Side-chain choices in a minibinder against an Rrf2 family protein

The target is an Rrf2 family protein from Clostridia.

Target sequence: MHISNKCSIAVHCLIFINEYGEEKKVTSELLSLSTGCNPVTIRNIISAMKKDGMINVKFGTGGTTLAVPIRNITLYRVCMAVDPKAIDKMISIHSTPSPFCPVGRNISDVLCQTYDTLKRDLISSMKSITMEIIVNNYHSMLENK

Starting binder sequence: HPSPRYARQFLMIEKIIKKRIRELQAELAALEASGDRSRKARKRMRDLRAIIANLKEFVEFLKRKRQ

The two are predicted to dock like this:
């Protein structure tokens, strides 16, 4: 089980935009260089975050800026914008258990409650983690490195 | 005073961008030398000049942030 690479790339982009976007034009080319990701991936992620309303993208040679304060951007919001199926894909039940075994007969009901609990706990945790927390951690690491 | 690792990280980002500038300048020079006047070639050359200018501005900005 892992959180999507799209989510981590999106978080990287948002940190970069927060750090530089008010003073300089942050382009998809710069984001591609910083993330090490190909330009198609970056453009798709930028498009998804723009559609969500987290960022503005100016026309022409336009750069990206934050559209909302970083304290209003949760990790959950980022992940759902760029990879809306990521959480559901983490949790699956095998599709054809044996009906002639008490375990196989009941496994879907048994696991469903547990997986729903895990999913809710994950979502709650992701909603409690803001980009402000992540940016503060980033700044803390820069000063100590 | 920023830590030595912080200063080194700025230099690494700067080096990556400078390498990309050289690659784009080489592509632009090749298009200019080819004599290709197609709409596609002219658009690419305009785009390259804009991208290179923006990357150069960002390198100068990083130099200011270093000192």

All structures, and the direction of every shift in binding, are computational predictions that no measurement has confirmed.

Problem. Does the binder change S3T help or hurt predicted binding?

Solution. Neither. S3 lies in a loop near the binder's N-terminus and only grazes target L142, E143 and K145. Threonine adds a methyl group but finds no steady contact. Binder I16 also loses its packing against target L33, at no evident cost. The starting design remains the running best.

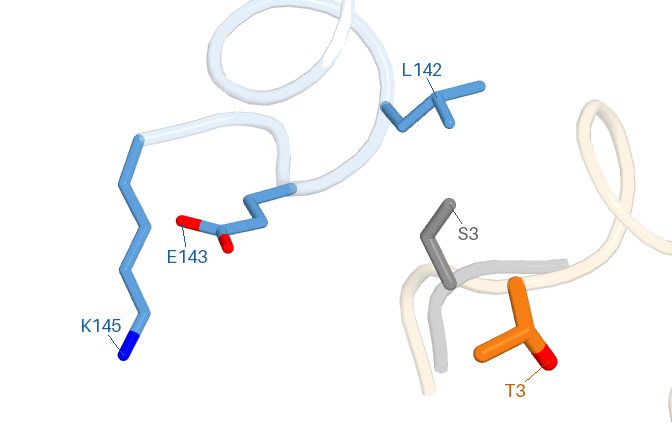
S3T beside target L142, E143 and K145, with the old side chain in gray, the new one in orange and target residues in blue. Dashes in these pictures mark polar contacts in a single prediction; a bond that most other predictions lack is treated as absent in the text.

Problem. Does the S3R+R20T+F58M variant lose affinity for the target?

Solution. Yes, a large loss is predicted. In the running best, R20 on the binder's first helix forms a salt bridge with target E29 and rests against L33, while F58 on its second helix nestles among target F16, Y20, K24 and L30. The variant cannot be placed reliably on the target, so its contacts are unknown. Losing the charge at 20 or the ring at 58 could each matter, but neither can be separated from the loop change S3R. None is kept.

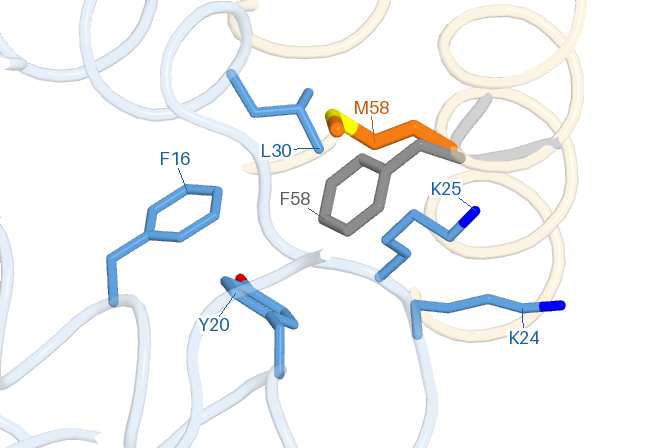
F58M with target F16, Y20, K24, K25 and L30, with the variant laid onto the earlier design's pose.

Problem. Is E57D expected to be affinity-enhancing or affinity-reducing?

Solution. It is expected to be enhancing. On the second helix, binder E57 hardly meets target K24, whereas aspartate packs against that lysine and forms a salt bridge with it. Binder N54 also gains packing against target K25. Since the charge is unchanged, the shorter side chain probably holds it in a better place. E57D joins the running best.

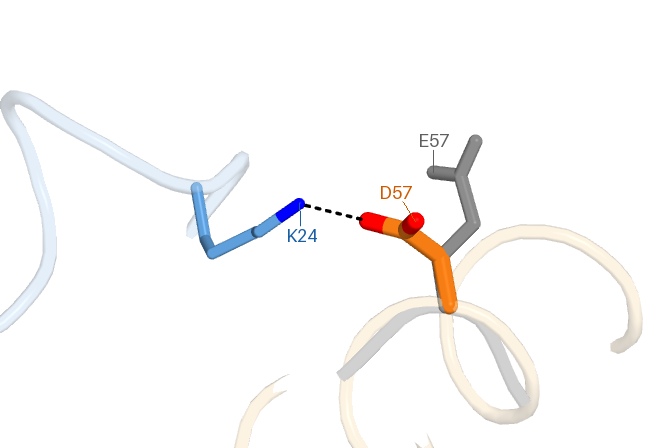
E57D next to target K24.

Problem. True or false: I13F makes the design a weaker binder of the target.

Solution. False, it is predicted to become stronger. Binder I13, on the first helix, only brushes target L33 and S34. Phenylalanine settles against both and reaches target F16 as well, although binder D57 loses its packing against target K24 and retains just the salt bridge. The larger ring seems to cover a mostly nonpolar patch that isoleucine leaves open. The running best now carries I13F+E57D.

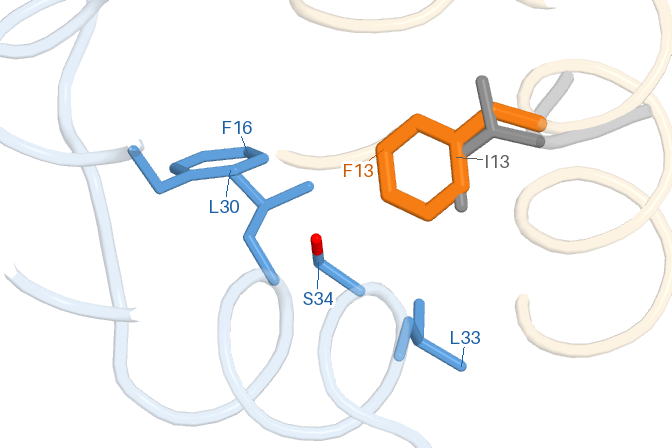
I13F among target F16, L30, L33 and S34.

Problem. If we make L55K, do we lose affinity?

Solution. Yes, predicted affinity falls sharply. Binder L55, on the second helix, lies against target E29 and L30, while lysine merely skims these and L33. Binder R20 stops packing against target E29, and D57 regains its packing against target K24. Despite the nearby glutamate, the new lysine forms no salt bridge, so it likely gives up hydrophobic contact for little return. Leucine stays.

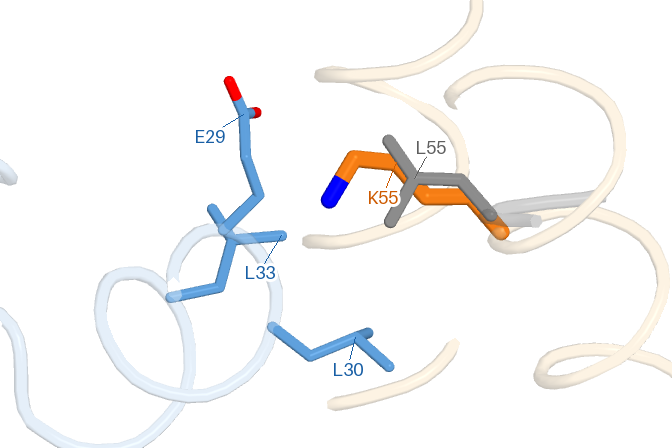
L55K with target E29, L30 and L33.

Problem. Will Y6M+F13V+F58Y let the binder engage the target more strongly?

Solution. No, it is predicted to engage far less strongly. All three original rings make contact: Y6 with target L142, F13 with target F16, L33 and S34, and F58 with target F16, Y20, K24 and L30. No trustworthy bound arrangement emerges for the variant. Removing two rings and adding a hydroxyl to the third may spoil the fit, but no single change can be blamed. The running best stands.

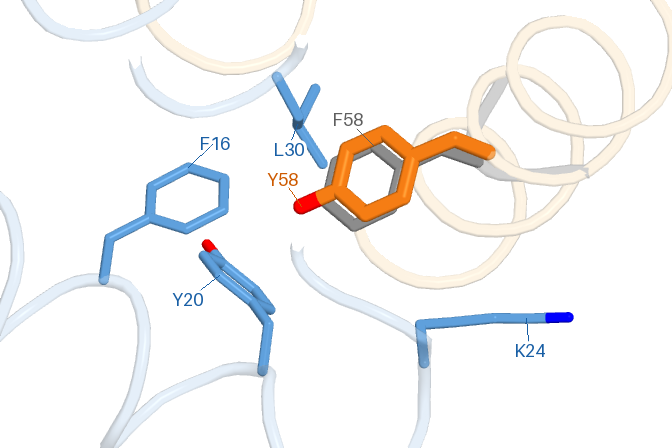
F58Y among target F16, Y20, K24 and L30.

Problem. Does Y6F help or hurt?

Solution. Neither, according to the prediction. At this position early in the binder's first helix, tyrosine and phenylalanine both lean on target L142. The hydroxyl therefore appears to contribute little, and the running best keeps Y6.

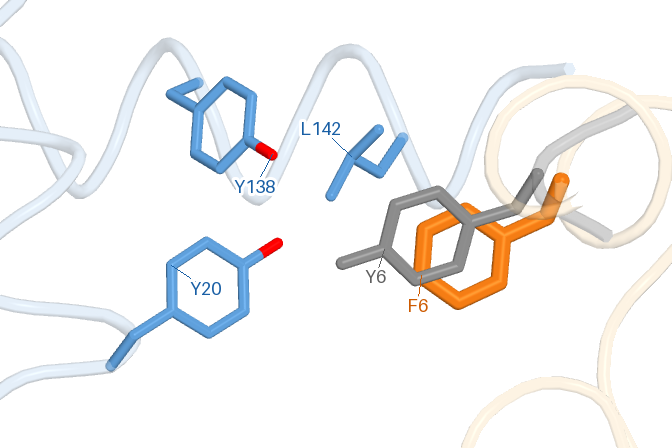
Y6F near target Y20, Y138 and L142.

Problem. Does the F13L+N54E+D57I variant lose affinity for the target?

Solution. Yes, computed affinity drops steeply. Leucine at 13 holds on to target F16 but lets go of L33 and S34. On the second helix, N54 packs against target K25 and hydrogen-bonds to its backbone, and glutamate trades this for a salt bridge to the same lysine. Isoleucine at 57 forfeits the salt bridge to target K24. New packing of binder F10 and I17 against target Y20 and L30, respectively, apparently cannot compensate. The share of each change is unresolved, and none is carried forward.

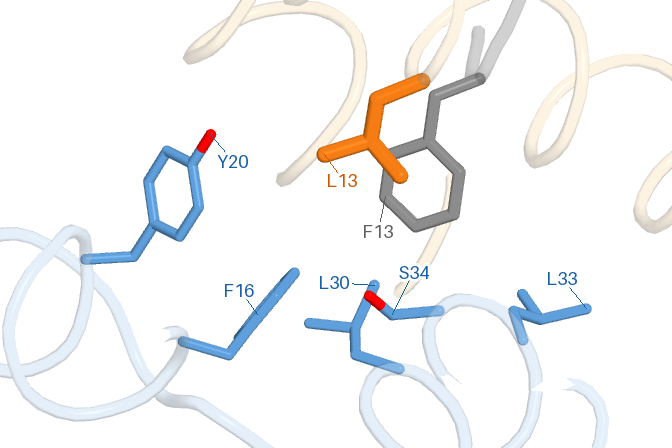
F13L with target F16, Y20, L30, L33 and S34.

Problem. Is K65R expected to enhance affinity or reduce it?

Solution. It is expected to do neither. Binder K65, near the end of the second helix, has only glancing contact with target E23, and arginine is similarly loose against target Y20 and E23. Binder S3 picks up packing against target K145. Exchanging one loosely held positive group for another seems to matter little, so K65 remains.

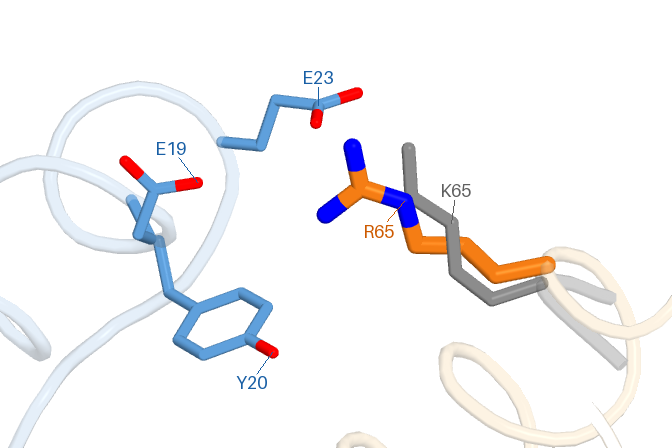
K65R near target E19, Y20 and E23.

Problem. True or false: F13S weakens binding to the target.

Solution. True, modelled binding becomes weaker. Phenylalanine spans target F16, L33 and S34, but the small, polar serine makes no lasting contact, and the binder shifts on the target. Together with the isoleucine comparison, this suggests that position 13 needs enough nonpolar bulk to reach across the patch. F13 is retained.

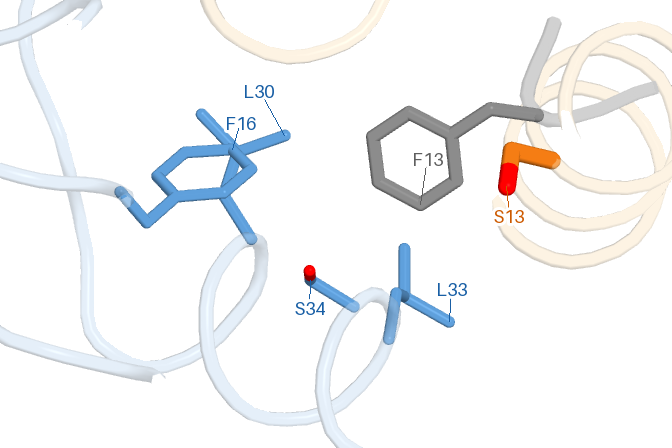
F13S with target F16, L30, L33 and S34.

Problem. If we make Y6W, do we lose affinity?

Solution. No, predicted affinity stays about level. Tryptophan sits against target L142 just as tyrosine does, and the bigger ring gains no further partner. Binder R20 loses its packing against target E29 without a clear penalty. Position 6 seems indifferent among the aromatic side chains tried, and tyrosine stays.

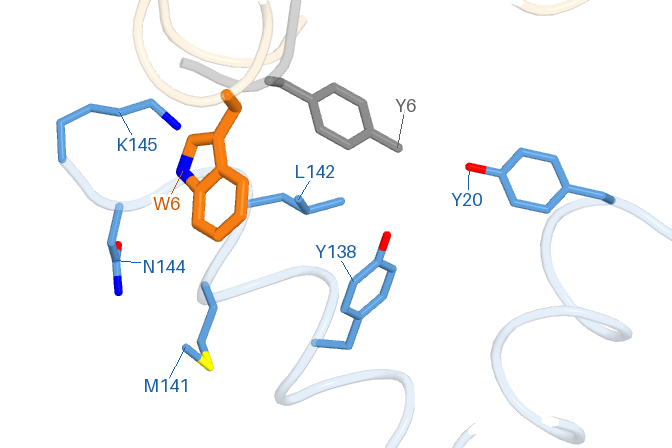
Y6W near target Y20, Y138, M141, L142, N144 and K145.

Problem. Will F61Q let the binder engage the target more strongly?

Solution. No, much less strongly in the prediction. Binder F61, on the second helix, lies across target Y20, E23 and K24, and glutamine keeps only K24. Elsewhere, binder N54 exchanges packing against target K25 for a hydrogen bond to T27, and binder R20 no longer packs against target E29. A flexible amide is probably a poor substitute for the broad face of a ring. The change is dropped.

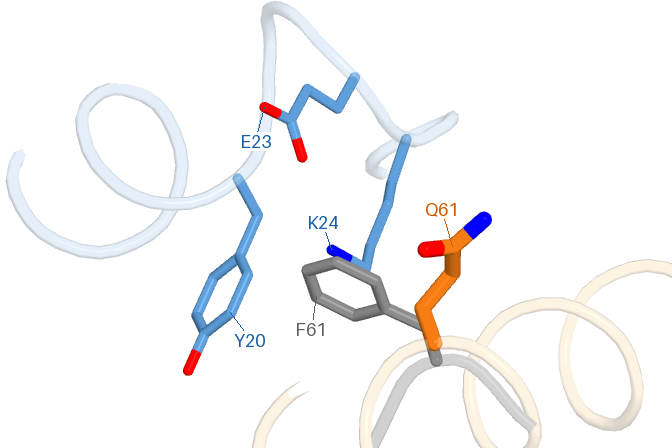
F61Q beside target Y20, E23 and K24.

Problem. Does N54W help or hurt?

Solution. It hurts predicted binding badly. Asparagine tucks against target K25 and hydrogen-bonds to its backbone. Tryptophan instead contacts target T27 and T61, and the packing of binder R20 against target E29 disappears. A compact polar group may suit this target loop better than a bulky ring, even one that finds contacts of its own. N54 stays in the running best.

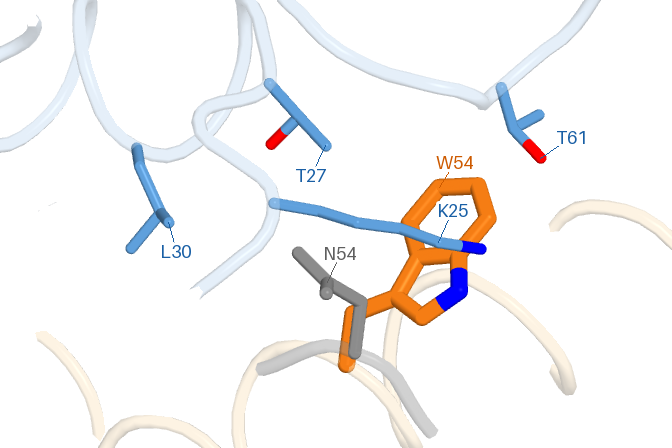
N54W with target K25, T27, L30 and T61.

Problem. Does the F61I variant lose affinity for the target?

Solution. Yes, and the computed loss is large. Isoleucine still meets target Y20 and K24 but misses E23. Other shifts look favorable: binder R64 leaves the like charge of target K24 for a salt bridge with E23, and binder K65 comes to rest on target Y20. The contacts thus do not explain the size of the loss, though hydrophobicity alone seems insufficient at 61. Phenylalanine remains.

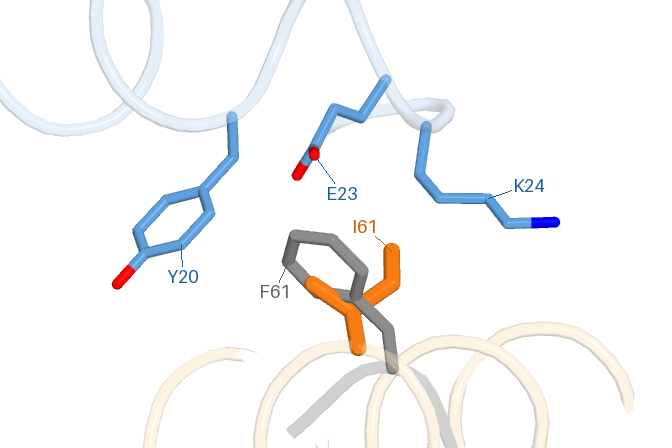
F61I beside target Y20, E23 and K24.

Problem. Is F61H expected to be affinity-enhancing or affinity-reducing?

Solution. It is expected to be neither. Histidine preserves phenylalanine's packing against target Y20, E23 and K24, although binder R20 loses its packing against target E29. Histidine is more polar but still flat and aromatic, which suggests that ring shape is what glutamine and isoleucine lack. With no clear gain, the running best keeps F61.

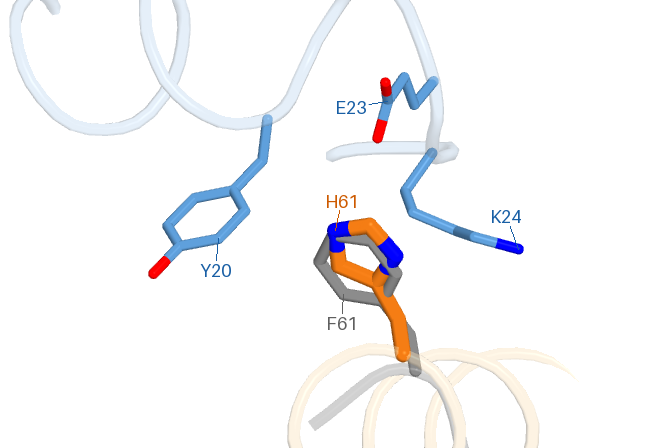
F61H beside target Y20, E23 and K24.

Problem. True or false: F61K makes the design a weaker binder of the target.

Solution. True, it is predicted to become far weaker. Lysine forms a salt bridge with target E23 and stays against K24, but gives up the ring's contact with target Y20. Binder R20 again loses packing against target E29, yet that also happens in neutral variants and is unlikely to be the main cause. An ion pair apparently cannot replace a ring lying across this site, so F61 is kept.

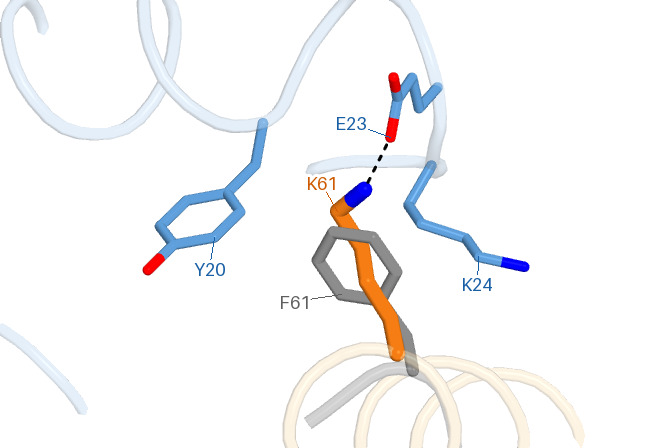
F61K beside target Y20, E23 and K24.

Problem. If we make R5E+F10L+I16V, do we lose affinity?

Solution. No, we are predicted to gain it. All three changes lie on the binder's first helix and keep their partners: position 5 rests on target K145, position 10 only grazes target Y20, and position 16 sits against target L33. Binder K65 gains packing against target Y20. Glutamate may suit the positive K145 better than arginine does, but no salt bridge appears, and no change can be credited alone. All three join the running best.

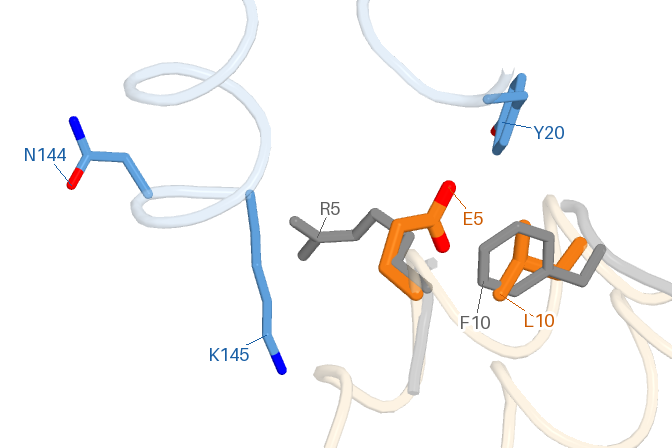
R5E and F10L with target Y20, N144 and K145.

Problem. Will V16Y let the binder engage the target more strongly?

Solution. No, it is modelled to engage less strongly. Tyrosine contacts target L33 as valine does, but binder F13, about one helical turn away, loses its own hold on L33. The larger side chain may crowd its neighbor off a surface they share. V16 stays.

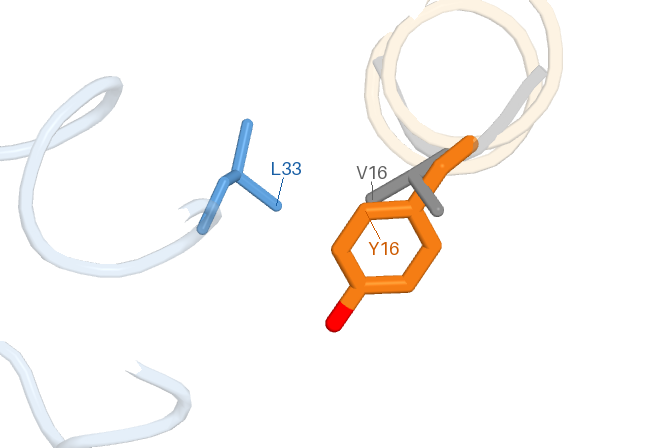
V16Y next to target L33.

The best design overall carries R5E+F10L+I13F+I16V+E57D. It is predicted to bind far better than the starting design, and its interface is modelled with confidence.

Final binder sequence: HPSPEYARQLLMFEKVIKKRIRELQAELAALEASGDRSRKARKRMRDLRAIIANLKDFVEFLKRKRQ

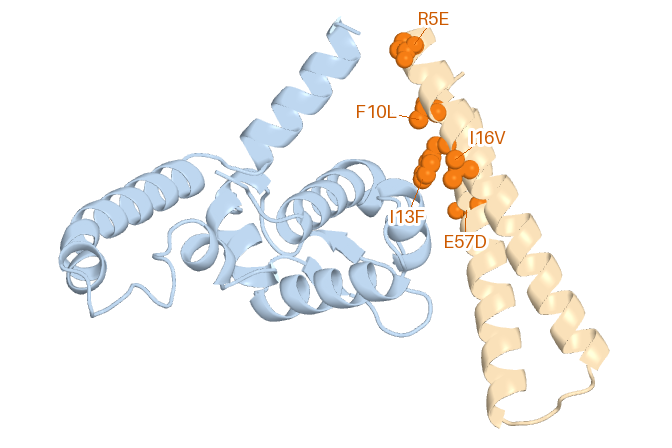
The whole final complex, with the target in pale blue, the binder in pale orange and the side chains that differ from the start as orange spheres.

Against this target, the predictions favor an interface built on aromatic rings. Binder position 13 does best with phenylalanine covering target F16, L33 and S34, and position 61 with phenylalanine or histidine across target Y20, E23 and K24. Binder F58 packs among target F16, Y20, K24 and L30 and looks worth preserving, although it is only ever altered alongside other positions. Leucine at 55 adds nonpolar contact with target E29 and L30.

Around this core, the predictions favor short polar side chains: aspartate at 57 for target K24 and asparagine at 54 for the backbone of target K25. Binder R20 supplies a salt bridge to target E29, though its separate value is untested, and E5, L10 and V16 are favored as a set. Positions 3, 6 and 65 tolerate conservative changes without benefit. The predictions argue against a small side chain at 13, lysine at 55, non-aromatic side chains at 61, and bulky rings at 16 or 54.